# A minibinder along the strands of an NPCBM/NEW2 domain

The surface we examined was a patch of strands and flanking loops on an NPCBM/NEW2 domain-containing protein from Pseudonocardiaceae. The minibinder lay across it, pairing its first and third strands with strands of the target and resting its second helix alongside. Every structure and outcome here was computed, and none was measured at the bench.

The target: MELDTSNGDTGPGDGPPIVIGGVKYAKGLGAHAPSVIEYYTDSRCTSVTADVGIDDGQGTNGTGTFEIWADGRKVTDSATVTNQMPAKALSADVTGATFVRLVTTDAGDNKNYDHTDWGNARITCS

The starting binder: QHTYDLSDVRFAEDLNRRLRAEFPAREYYGVPSYMLVDDDGRPVVIVLSEYAEGASPRVVAFLRRLVRDAYRAAAAAQ

Predicted structure:
């Protein structure tokens, strides 16, 4: 997981800016497909939002899906997204959840390490 | 209620030390855990870890227990 950068090389802190469909995001999470980022929220949170997509730095043939899970239930997903598509806005009601997961998949392209971005990823909590 | 950027987290040194004491890196993927705090320093969320699909259920169960305990300890210290 990269903070406010896309997932670049294998080294920490070396990721380029988050750019999805030509739009730059100053805040967000750079990940790869497949991956799971899991949060302990102690039932204090109500919503998660993000603009998701394949990072423009991926080059070609990037595919993936983005899912938001509240405990054992998938709340929402992006369906399949591909390289250079505009970001999709996801909004998930996670009220009552103890654990929240941000999940990326490779959408069956069988290539590891697709550069997946959670642009402007935010959580609302009490 | 407050809205927080999920990228505004800081490294959770004690949590990561506990993970390394219990499991070799290959079992928990070696990804550091983070903590998001409010303006008063109280914990809002703890990032358990980033892991690939198919992580060992034993490791995941341990991580979830460890993070809950760490969250409660941090909240009580405030």
């Amino acid at each position: 997981m990269e903070l406010d950068t896309s997932n670049g090389d294998t080294g920490p802190g070396d990721g380029p800016p988050i750019v999805i469909g030509g739009v730059k995001y100053a805040k967000g999470l750079g990940a790869h497909a497949p991956s799971v980022i899991e949060y302990y929220t102690d039932s204090r949170c109500t919503s998660v939002t993000a603009d998701v997509g394949i990072d423009d730095g991926q080059g070609t043939n990037g595919t993936g899906t983005f899912e938001i899970w509240a405990d054992g239930r998938k709340v929402t997903d992006s369906a399949t997204v591909t390289n250079q598509m505009p970001a999709k806005a996801l909004s998930a009601d996670v009220t009552g959840a103890t654990f929240v997961r941000l999940v990326t998949t490779d959408a069956g392209d069988n290539k590891n390490y697709d550069h997946t971005d959670w642009g402007n990823a935010r959580i609302t909590c009490s | 209620q407050h809205t927080y950027d999920l990228s505004d987290v800081r490294f959770a040194e004690d949590l990561n030390r506990r993970l390394r004491a219990e499991f070799p890196a290959r079992e928990y993927y070696g990804v550091p855990s983070y903590m998001l705090v409010d303006d008063d320093g109280r914990p809002v969320v703890i990032v358990l870890s980033e892991y690939a699909e198919g992580a060992s259920p034993r490791v995941v169960a341990f991580l979830r227990r460890l993070v809950r305990d760490a969250y409660r300890a941090a909240a009580a210290a405030q």

Each design was compared with the parent sequence, the best one up to that point. Mutations always refer to the binder.

## The paired strands and the helix

We began with H2R/D5N/R68F, which was expected to leave binding about as it was. In the first strand, R2 kept the backbone hydrogen bond to target C125, while N5 gave up the salt bridge to target R122. On the helix, F68 lost touch with target Y40. Neither loss appeared costly, though opposing effects could have cancelled.

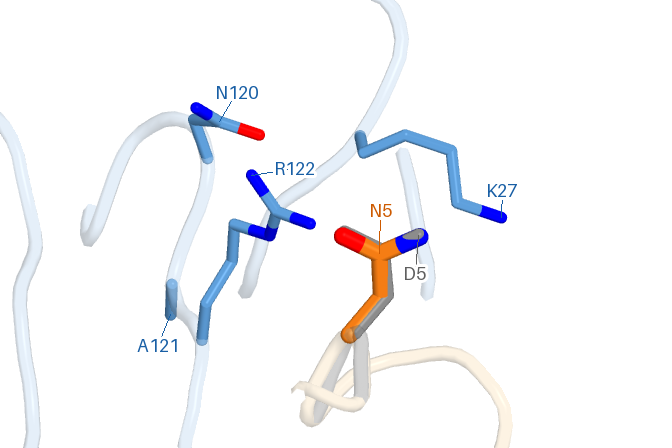
D5N near target K27, N120, A121 and R122, with the old side chain gray, the new one orange and target residues blue. Throughout, dashed lines are the polar contacts of just the one model drawn; only those that persist from model to model count as bonds in the text.

Y34W/V47W/R68F made the binder a worse partner in the prediction. W34, in the second strand, shifted from target M1 to L3. In the third strand, W47 only grazed target E38 and Y39, where valine had rested against Y39. Since R68F had just appeared in a neutral design, the bulky tryptophans were the likelier cause.

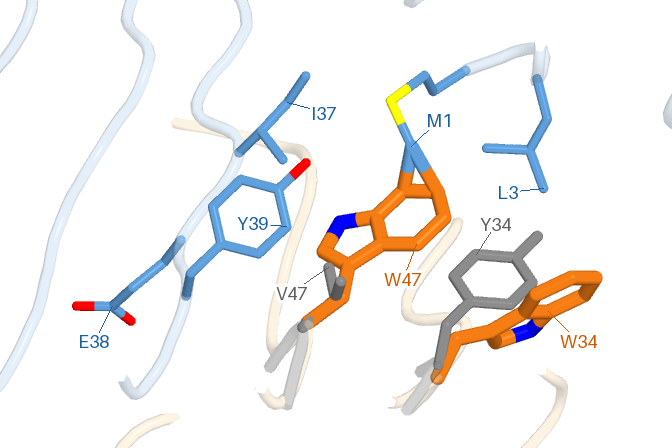
V47W and Y34W beside target M1, L3, I37, E38 and Y39.

With L6A/R68V, the binder was predicted to hold on about as strongly, so the parent stayed. L6, just past the first strand, had nestled among target Y39, A121, R122 and I123. Alanine reached less far but kept the backbone bond to A121 and added one to Y39. V68 still met target Y40.

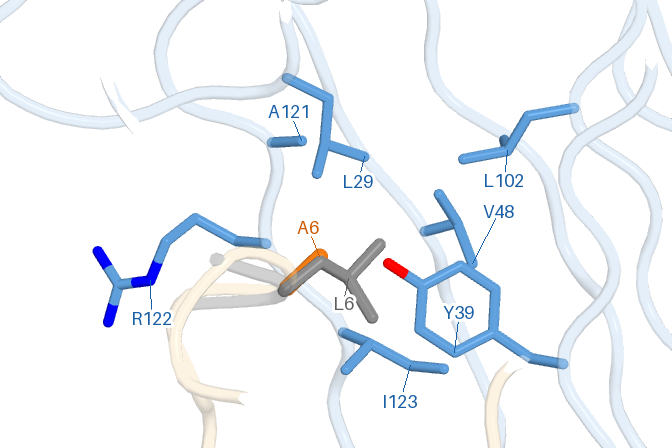
L6A among target residues including Y39, A121, R122 and I123.

Per the model, H2F/L6F/S7N probably lowered affinity a great deal. F2 and F6 retained their backbone bonds, F6 reached target V48, and N7 still bonded to target D4. Farther off, binder Y51 slipped away from target V36. The ring at position 6 may have strained the fit, but these contacts did not explain so large a loss.

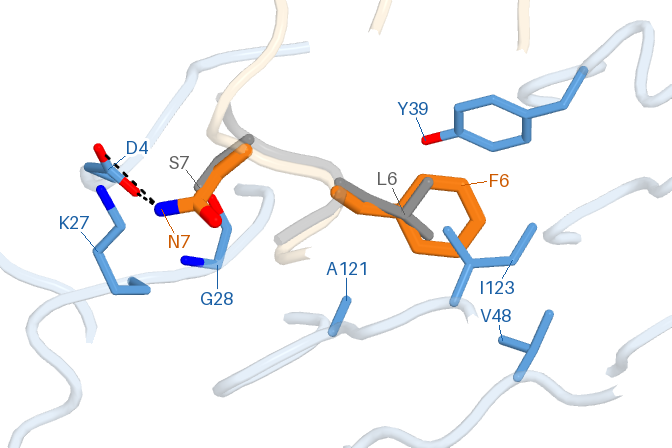
L6F and S7N near target D4, K27, Y39, V48, A121 and I123.

On the next prediction, Q1S/D5S/V47E made binding stronger, and it became the parent sequence. The serines had only faint contacts, and the salt bridge to target R122 disappeared. E47 lay against target I37 as well as Y39, as the nonpolar stem of a glutamate can. We could not assign the gain to any one mutation.

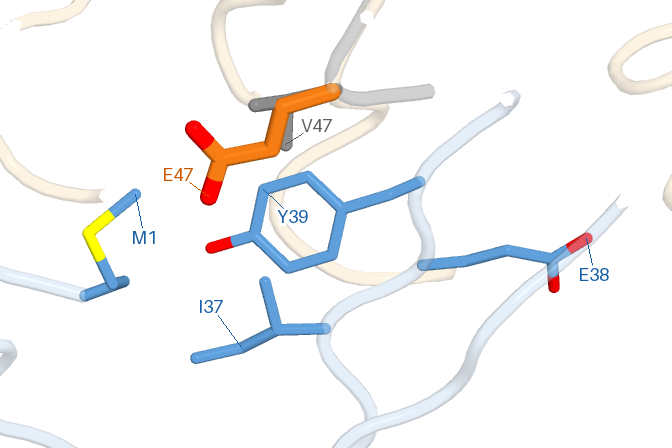
V47E beside target M1, I37, E38 and Y39.

## The loop after the first strand and its surroundings

L6Y/S7K/V67I was expected to weaken binding sharply. The binder shifted, and its first strand lost its hydrogen bonds to target I123, T124 and C125. Y6 left the leucine's pocket, K7 traded a hydrogen bond to target D4 for a salt bridge to target E2, and I67 added contact with target F99. Those new contacts evidently did not replace the strand pairing.

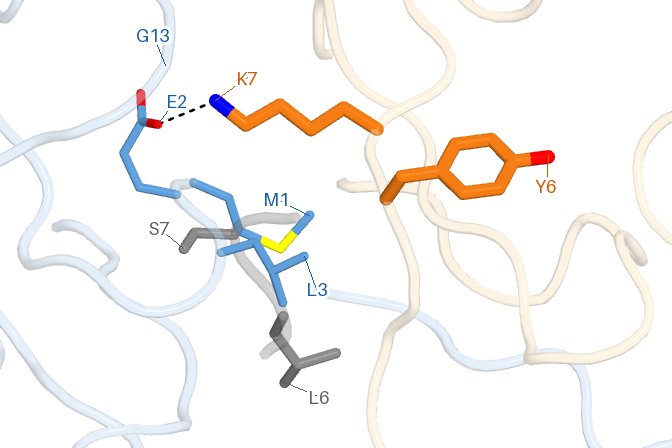
L6Y and S7K near target M1, E2, L3 and G13, with the old binder laid onto the new pose.

E47M/Y71K yielded a poorer binder in the calculation. M47 kept the contacts with target I37 and Y39 and added M1. On the helix, Y71 had leaned on target Y40 and D42; lysine formed a salt bridge with D42 but left Y40 and approached the positive target R44. Binder R64 also lost its salt bridge to target E38. The helix seemed the likelier source of the loss.

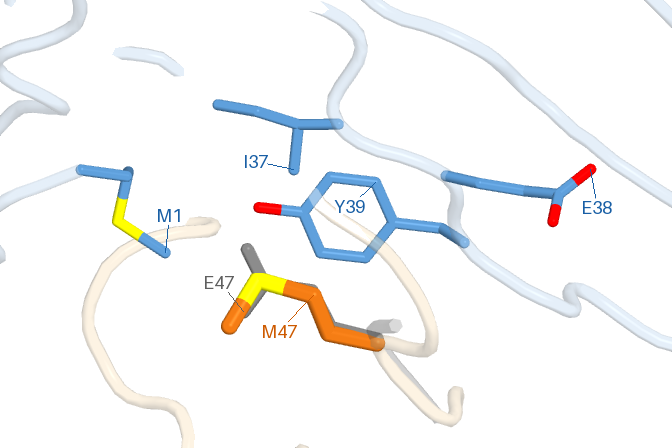
E47M beside target M1, I37, E38 and Y39.

Given Y4W/L6V/P43Q, the binder was predicted to bind far less strongly. The first strand slid out of register, so that binder H2 paired with target I123 instead of C125. W4 took over the pocket around target Y39 and A121, V6 moved out to target L3, and Q43, in a loop, made only glancing contacts. The large tryptophan may have competed for the place of residue 6.

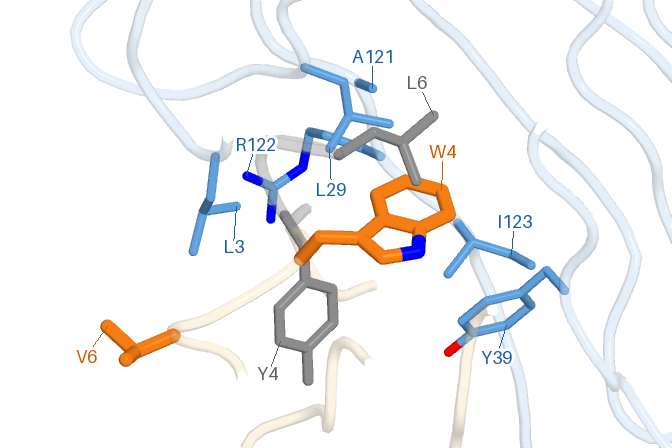
Y4W and L6V near target L3, L29, Y39, A121, R122 and I123, with the old binder laid onto the new pose.

According to the model, Y34S/L36E/R68L probably cut affinity severely. S34 gave up the tyrosine's contacts with target M1 and L3, E36 lost a faint one with target I123, and L68 still met target Y40. Two polar replacements in the second strand might also have unsettled the binder's own fold.

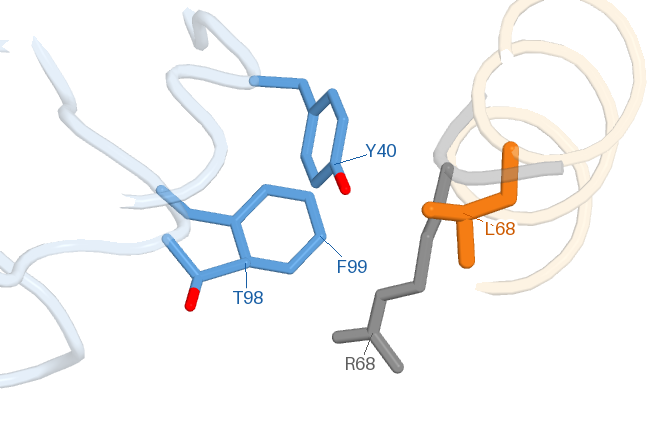
R68L beside target Y40, T98 and F99.

By the prediction, L6Y/V44R made binding much weaker. The parent had L6 in its pocket and V44 against target C125, but the variant could not be placed reliably, so its contacts were unknown. This was the second steep loss involving Y6, again with another mutation present.

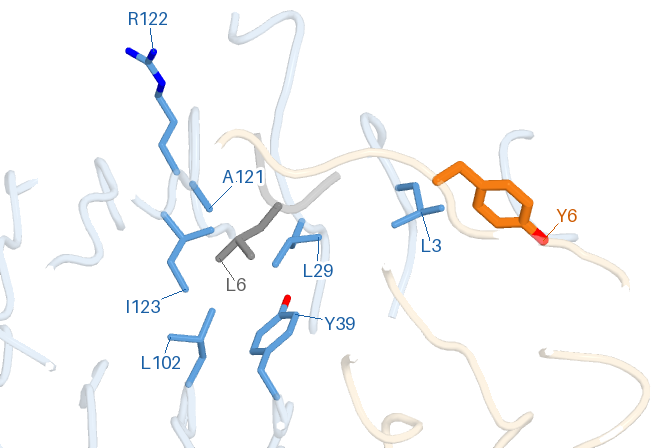
L6Y near target Y39, A121, R122 and I123, with the variant laid onto the earlier design's pose.

## The third strand and the loop beyond it

L36M/E47V was expected to leave binding essentially unchanged, and we kept the parent. M36 made no lasting contact with the target, and V47 retained target Y39 while letting go of I37. That suggested the glutamate was not essential to the earlier gain.

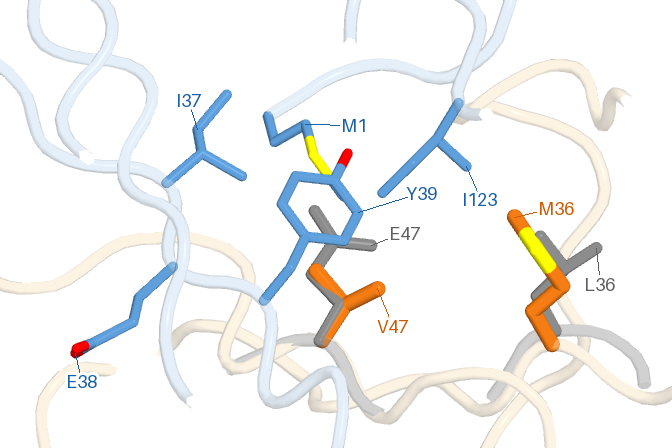
E47V and L36M near target M1, I37, E38, Y39 and I123.

V45S/E50F/A75R made for a better predicted binder and became the new parent. In the loop, E50 had hydrogen-bonded to target M1 and H32; F50 instead lay against target V36 and paired with its backbone. S45 kept target Y39 but lost T41, and R75 reached target R44 despite their like charges. An aromatic ring on a nonpolar patch was a plausible explanation, though it was not tested alone.

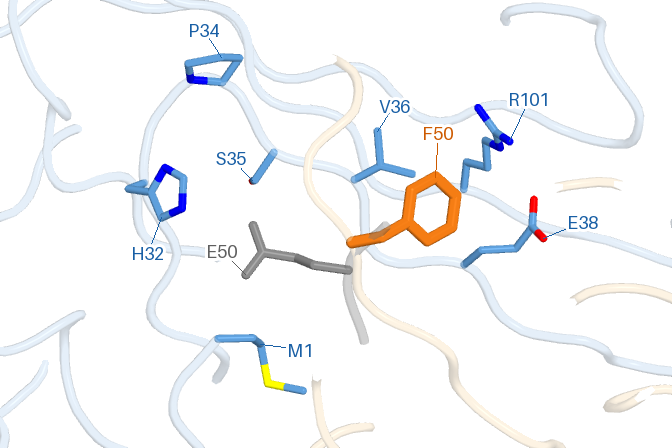
E50F near target M1, H32, P34, S35, V36, E38 and R101.

When that parent carried E47D/F50N, it was predicted to bind less strongly. The shorter D47 merely brushed the target strand, having lost the contacts with target M1 and I37. N50 touched both of those but abandoned target V36, backbone bond included. Both mutations removed nonpolar surface, which may have been the cost.

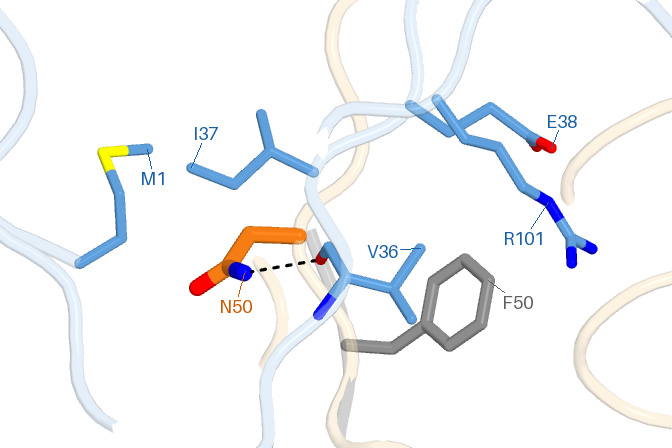
F50N near target M1, V36, I37, E38 and R101.

## The amino terminus and the central contacts

In the model, H2R/S49P probably boosted affinity, and both mutations were carried forward. R2 made the same backbone bond to target C125 as histidine had, and P49 lost the serine's faint contacts. Direct contacts therefore did not explain the gain. Proline may have stiffened the loop leading into binder F50, which now lay in a broader patch of the target.

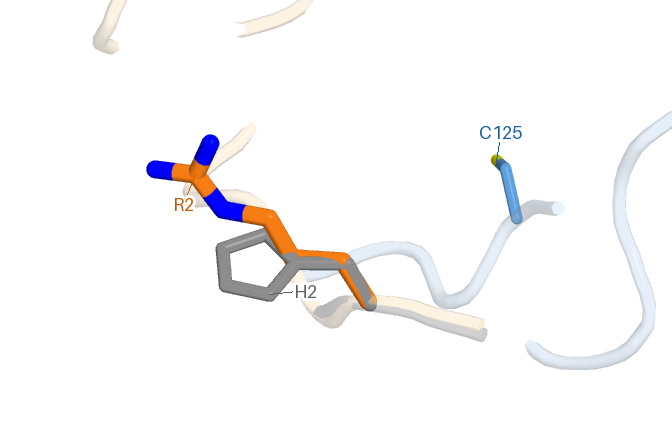
H2R beside target C125.

On this calculation, S1Q/S5D/L48I made binding weaker. Q1 settled against target T124, D5 restored the salt bridge to target R122, and I48 kept the leucine's contacts with target E38 and F99. However, binder S7 lost its hydrogen bond to target K27, and binder R64 its snug fit against target E38. The cause remained uncertain.

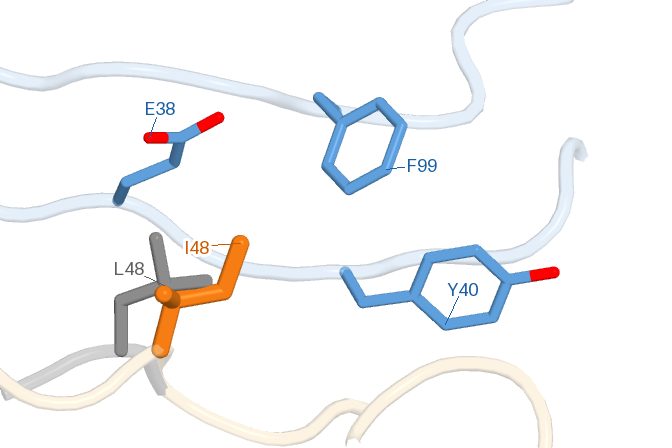
L48I beside target E38, Y40 and F99.

S5D/V9A/V60L was expected to leave binding about the same, so the parent stood. D5 again bridged to target R122, A9 loosened the contact with target L3, and L60, like valine, scarcely reached target E38. The same S7 and R64 contacts were lost here, which pointed toward Q1 or I48 as the trouble in the previous design.

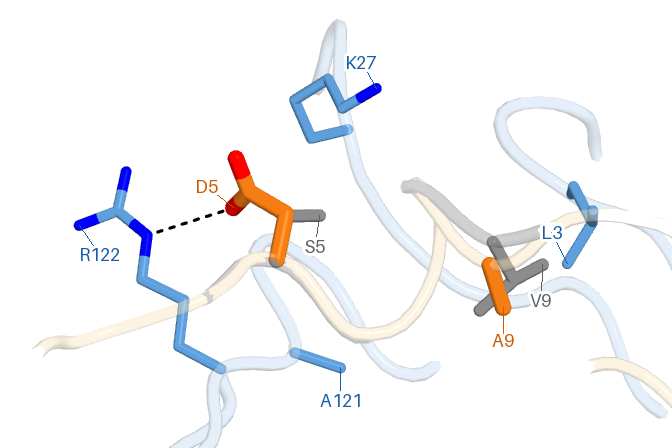
S5D and V9A near target L3, K27, A121 and R122.

## The whole interface

The best design overall carried Q1S/H2R/D5S/V45S/V47E/S49P/E50F/A75R. It was predicted to bind far better than the start, with a confidently modelled interface.

Its sequence: SRTYSLSDVRFAEDLNRRLRAEFPAREYYGVPSYMLVDDDGRPVSIELPFYAEGASPRVVAFLRRLVRDAYRAARAAQ

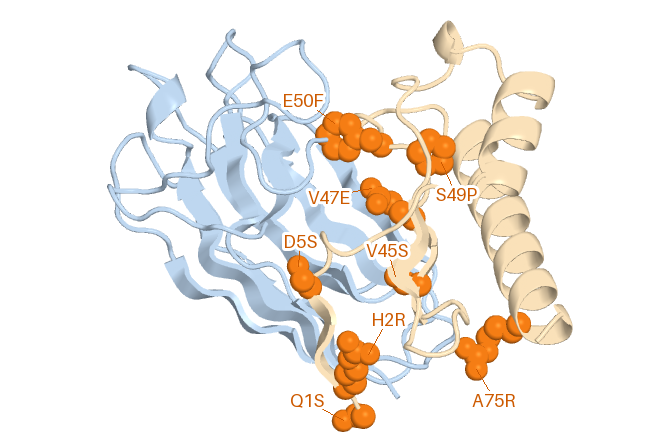
The whole final complex, with the target pale blue, the binder pale orange and side chains that differ from the start as orange spheres.

What the predictions favored was, first, intact strand pairing: binder residues 2, 4 and 6 with target C125, I123 and A121, and binder residues 46, 48 and 51 with target Y40, E38 and V36. Position 6 suited leucine or alanine. Designs with phenylalanine, tyrosine or valine there, including the one with tryptophan at 4, all fared much worse, though always with other mutations present.

At binder position 50, the predictions favored phenylalanine on the patch formed by target M1, A31, H32, S35, V36 and I37, preceded by proline and leucine. Position 47 accepted glutamate or valine against target Y39, whereas tryptophan, methionine and aspartate appeared only in weaker designs. Tyrosines at 34 and 71 seemed worth keeping, against target M1 and L3 and target Y40 and D42, respectively.

Added salt bridges brought no clear predicted benefit, and position 5 did well with a small polar residue. The changes to avoid were those that crowded the first strand out of register or stripped nonpolar side chains from these contact patches.